# Shaping a minibinder against a CopG family regulator

A lone cysteine sits among the hydrophobic side chains of a mostly helical site on the target, a CopG family transcriptional regulator from Photobacterium. The binder has 64 residues and meets this site with two helices.

Target sequence: MATKLRRLLVSLPPDVDAALARFSEVTGTPQSKFVVDCLRQNVNTLNTISDAVEAAREGDSKKSTDLLNRAIGEALTSAMSETEHFDSDSESES

Starting binder: SMGERILAAFLLVMIAAKDIAMTLKRMKEAKEDEEEMERLERRLRRATRNYNRAGDRLKRIVLQ

All structures here are computed, and whether a swap strengthens, weakens or maintains binding is likewise calculated rather than measured. Each step modifies the best binder so far, called the reference, and is compared with it.

## Helix 1 and the surface around target C38 and A75

Step 1 swaps M14->Q in the middle of helix 1, and predicted affinity increases. Methionine rests against target C38 and N42, whereas glutamine only grazes N42 and A75, and the binder shifts position. A polar amide may suit the neighbourhood of an asparagine, though the contacts alone do not explain the gain. This design becomes the reference.

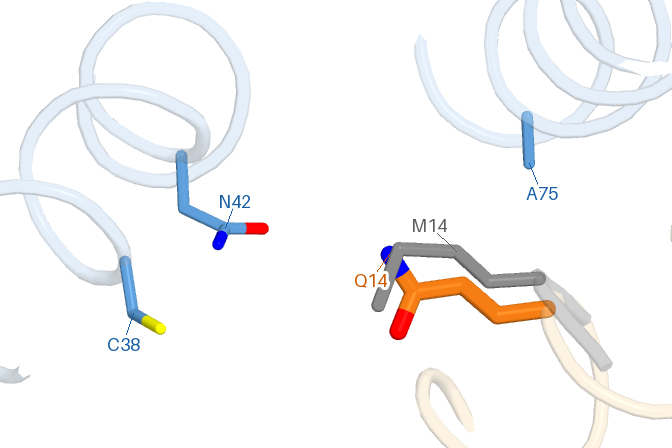
M14->Q, with the old side chain in gray, the new one in orange, and target C38, N42 and A75 in blue. Each close-up shows one of several predicted models, with close polar atoms joined by dashes; a bond that most other predictions lack is treated as absent in the text.

Step 2 pairs A17->G with M22->R, farther along helix 1, and predicted binding is essentially unchanged. Glycine lacks the methyl group that lay against target A75 and L76, while binder F10 picks up A75. Either side chain at position 22 merely brushes target T83. Neither swap is kept.

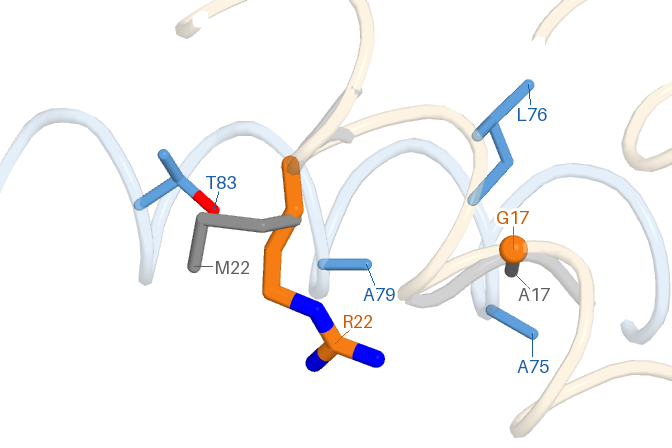
A17->G and M22->R beside target A75, L76, A79 and T83.

Step 3 combines Q14->M with D56->N in helix 2, and the modelled interface deteriorates. Methionine returns to target C38, but binder F10 and A17 lose target A71 and A75, respectively. Position 56 has no lasting contact in either form, so the reversal at 14 is the likelier cause, in keeping with step 1.

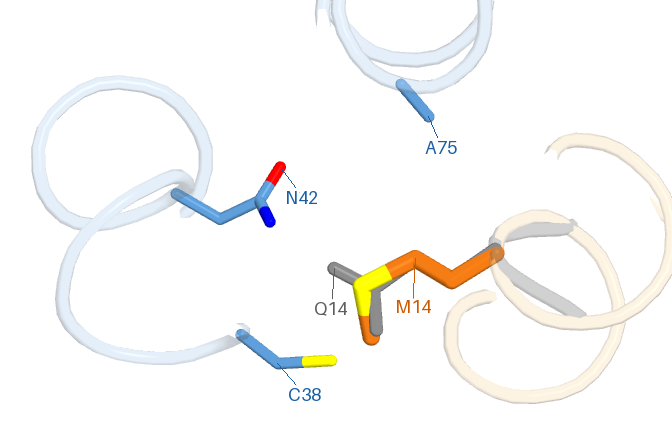
Q14->M near target C38, N42 and A75, with the old binder overlaid on the new pose.

Step 4 makes M2->L and M22->R, leaving predicted affinity about level. At the start of helix 1, leucine skims target R57, where methionine had no stable partner. Position 22 again hardly reaches target T83. Such marginal contacts probably count for little, and the reference stands.

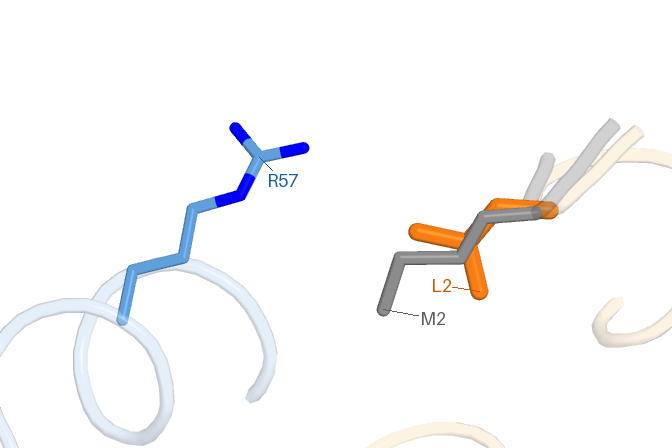
M2->L beside target R57.

In step 5, the helix 1 swaps A17->W and E29->I are expected to reduce affinity sharply. Beforehand, alanine fits against target A75 and L76, and glutamate lies near the like-charged target D87. The variant cannot be placed reliably, so its contacts are unknown. A bulky indole in a methyl-sized space is a plausible cause, but the swaps are not separated.

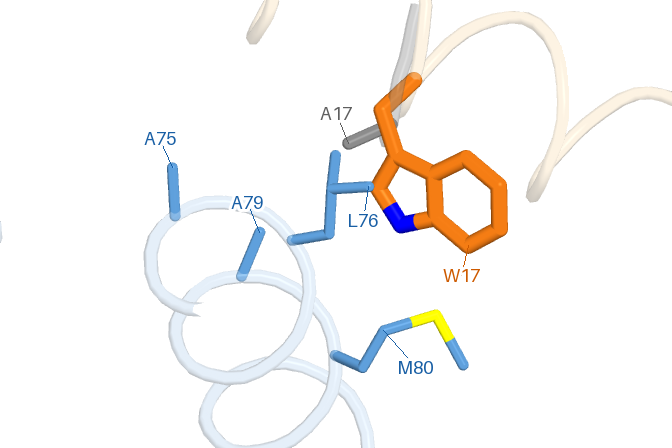
A17->W with target A75, L76, A79 and M80.

## The target's hydrophobic face from V53 to L76

Step 6 introduces E29->L and, in helix 2, L58->E; predicted affinity decreases. Leucine at 29 removes the charge near target D87 without finding a partner. Binder L58 lies against target L68 and I72, and glutamate retains only L68. Placing a carboxylate on this greasy patch probably costs more than any relief of repulsion returns.

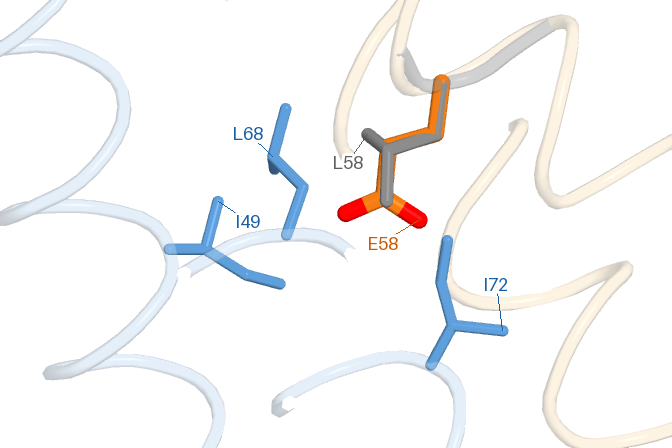
L58->E near target I49, L68 and I72, with the old binder overlaid on the new pose.

Step 7 joins I6->M and A17->G in helix 1, a pair predicted to boost binding. Isoleucine scarcely reaches target I49 and V53, while the longer methionine settles on V53. Glycine gives up alanine's packing against target A75 and L76. The binder shifts: its E4 now hydrogen-bonds to the backbone of target S11 and its A8 meets target P13 and V16, although binder F10, V13 and I20 lose contacts.

The swaps may cooperate to reseat the helix, since A17->G brought no gain with a different partner in step 2. Both enter the reference.

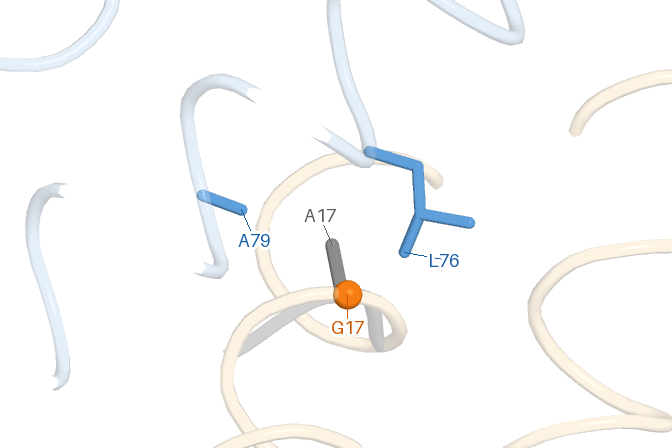
A17->G near target L76 and A79, with the old binder overlaid on the new pose.

## The aromatic patch at target F23 and F34

Step 8 changes two helix 1 neighbours, Q14->R and I15->L, and the modelled interface deteriorates severely. In the reference, Q14 now touches target C38 and hydrogen-bonds to the backbone of A75, while binder I15 nestles among target A19, L20, F23 and F34. Arginine only grazes A75, and leucine holds none of that patch. The binder moves, losing the E4 and A8 contacts of step 7. Either the added charge or the altered branching could be responsible.

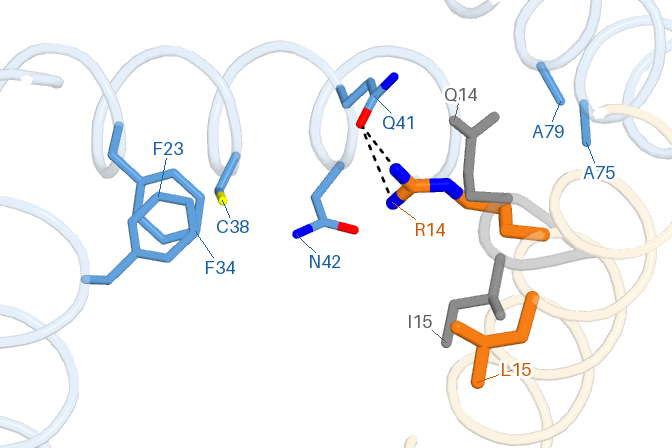
Q14->R and I15->L with target residues including F23, F34, C38 and A75.

## Helix 2 against target N69

Step 9 makes the single swap K59->E, which is predicted to diminish binding. Lysine lays its long chain across target L68 and I72 and hydrogen-bonds to N69. Glutamate keeps only L68, suggesting that a shorter, acidic side chain covers this surface poorly.

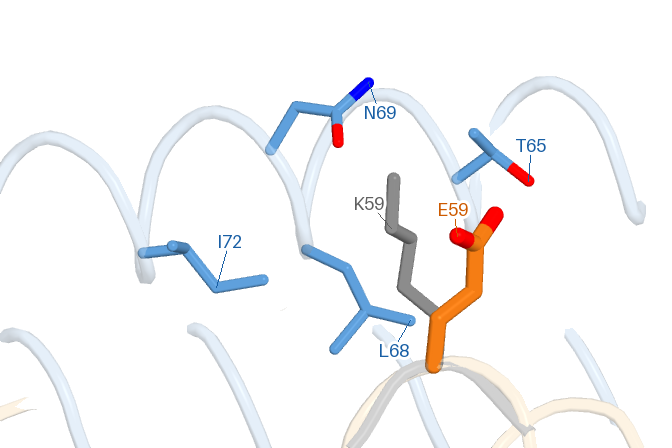
K59->E beside target T65, L68, N69 and I72.

## Helix 1 between target V35 and M80

With V13->I and A21->Y in step 10, the modelled interface improves. Position 13 stays in glancing contact with target I72 and A75, and now also L76. Alanine at 21 meets target M80 and T83, and tyrosine only M80. Binder I20 gains M80 too, while binder F10 loses target T45 and I49. Better burial of the methionine may help, but neither swap can be credited alone. Both are carried forward.

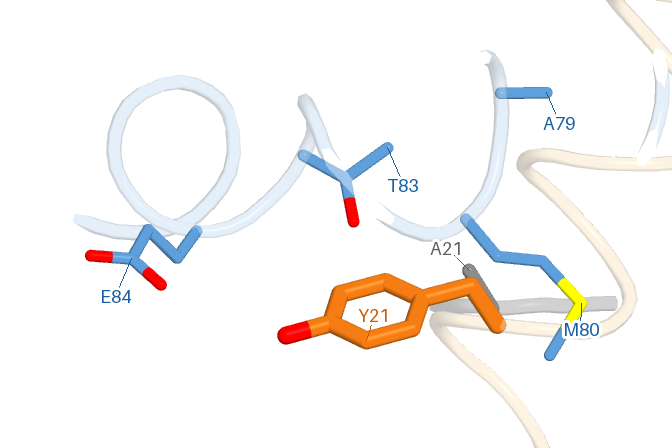
A21->Y beside target A79, M80, T83 and E84.

Step 11 tries L11->F with I15->V, and predicted affinity decreases steeply. Phenylalanine contacts target V35, as leucine did. Valine, one carbon smaller than isoleucine, keeps target A19 and F34 but loses L20 and F23, and binder E4 lets go of target V10 and S11. An underfilled patch at 15, extra bulk at 11, or both may be to blame.

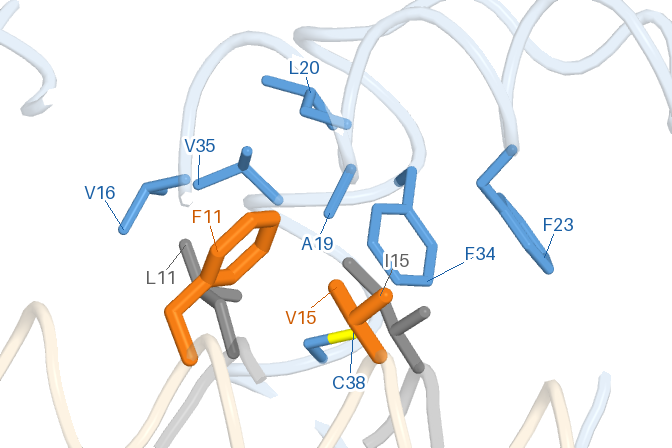
L11->F and I15->V with target residues including A19, L20, F23, F34 and V35.

Step 12 tests L11->M alone, which is expected to reduce affinity greatly. Methionine keeps target V35 and adds F34 and C38, while binder E4 loses target V10. These contacts hardly explain so large a drop. Leucine's particular shape may matter more than the extra reach.

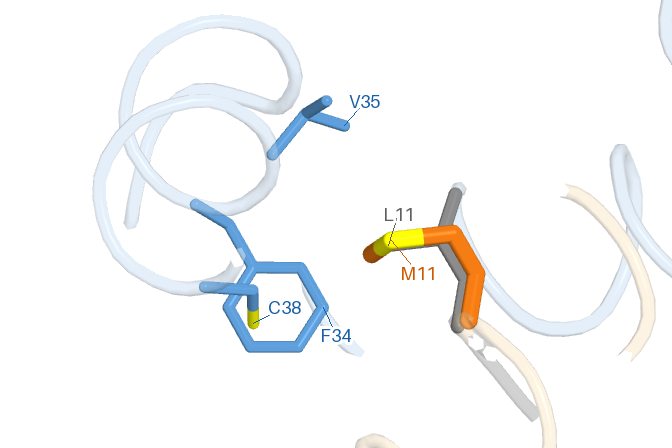
L11->M beside target F34, V35 and C38.

Step 13 brings in L7->Y and Y21->W, and the modelled interface deteriorates badly. Position 7 leaves target V10 for N42 and T45, hydrogen-bonding to N42. Tryptophan spreads over target L76, A79, M80 and T83 and hydrogen-bonds to the L76 backbone. However, the binder shifts, its M2 leaving target V53 and its E4 leaving target V10 and S11. The larger rings seem to gain local contacts at the expense of the start of helix 1.

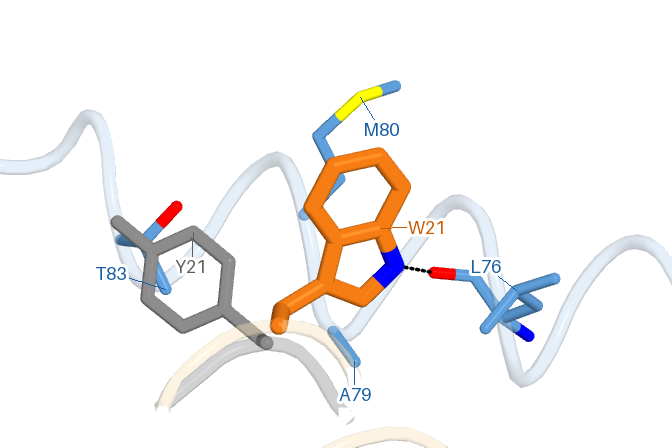
Y21->W near target L76, A79, M80 and T83, with the old binder overlaid on the new pose.

## Polar edges and the target helix bearing A75 and M80

Step 14 couples G17->A with R57->M in helix 2 and is predicted to diminish binding strongly. The restored methyl group touches target A75, and binder Q14 trades its hydrogen bond to that residue's backbone for one to target N42. Methionine cannot keep arginine's salt bridge to target D15, and binder E4 detaches from target V10 and S11. The lost charge pair and crowding at 17 are both plausible causes.

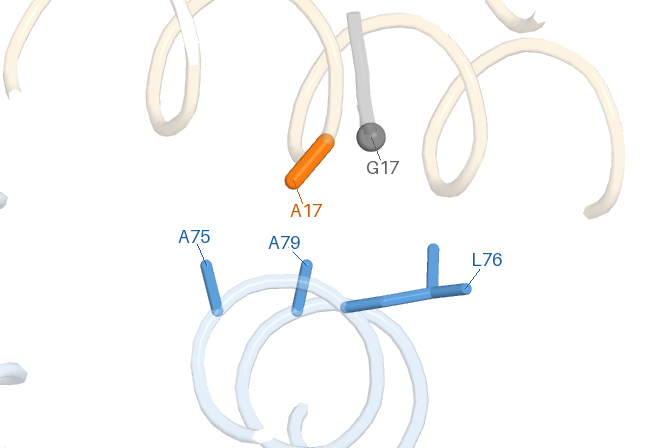
G17->A beside target A75, L76 and A79.

Step 15 swaps K25->N late in helix 1, and predicted affinity holds roughly steady. Neither side chain engages the target consistently, which probably explains the indifference. The reference keeps lysine.

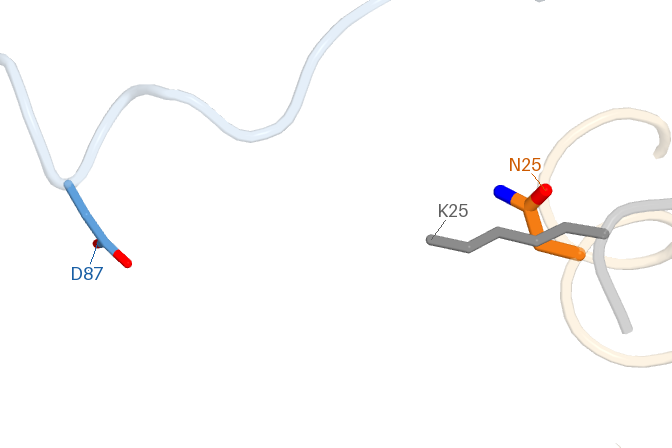
K25->N with target D87.

Step 16 combines Y21->N and K59->M, with little expected effect on affinity. Asparagine stays against target M80 and adds a hydrogen bond to its backbone. Methionine loses the hydrogen bond to target N69 but covers L68, N69 and I72. Set beside step 9, this suggests that nonpolar reach at 59 matters more than the bond, although the two swaps could offset each other. Neither is retained.

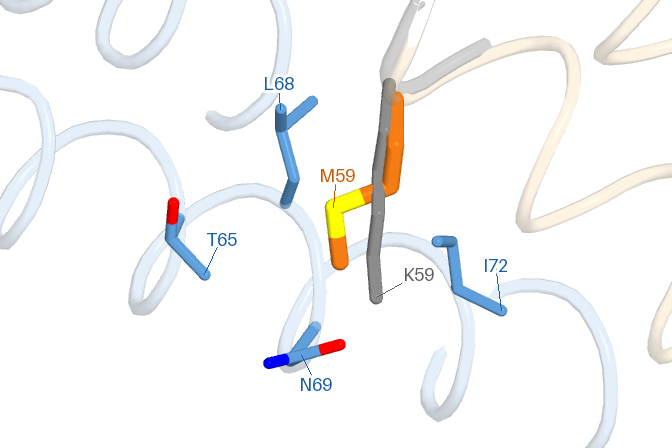
K59->M beside target T65, L68, N69 and I72.

## The whole interface

The best design is the one from step 10, carrying I6->M, V13->I, M14->Q, A17->G and A21->Y. Its interface is modelled with confidence, and its predicted binding is far better than that of the starting binder.

Final binder: SMGERMLAAFLLIQIAGKDIYMTLKRMKEAKEDEEEMERLERRLRRATRNYNRAGDRLKRIVLQ

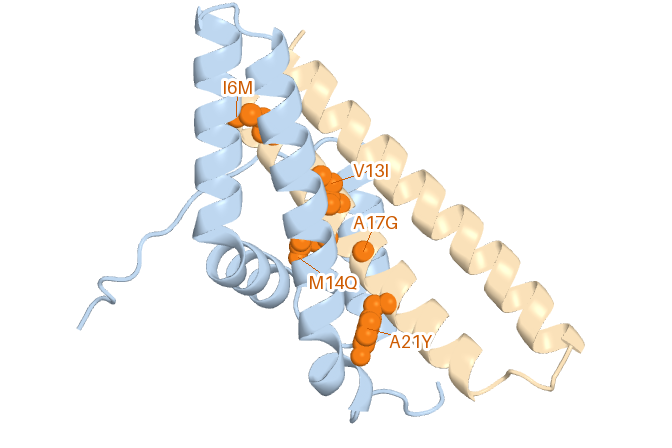
The final complex, with the target in pale blue, the binder in pale orange, and side chains that differ from the start as orange spheres.

On binder helix 1, the predictions favor closely fitted aliphatic side chains: leucine at 11 against target V35 and, on the evidence of paired swaps, isoleucine at 15 against target A19, L20, F23 and F34. Glutamine is preferred to methionine at 14, where it reaches the backbone of target A75. Methionine at 6, on target V53, is favored together with glycine at 17. So is isoleucine at 13 together with tyrosine at 21, which lies on target M80, although asparagine may also serve there.

On helix 2, they favor a hydrophobic residue at 58 and a long lysine or methionine at 59, over the patch around target L68 and I72. Arginine at 57, opposite target D15, is probably worth keeping.

The predictions argue against glutamate at binder positions 58 and 59, methionine at 11, and probably tryptophan at 17. They also caution against changes that pull binder E4 from the target loop at V10 and S11, a loss that accompanies most of the large predicted drops, even when new contacts form elsewhere.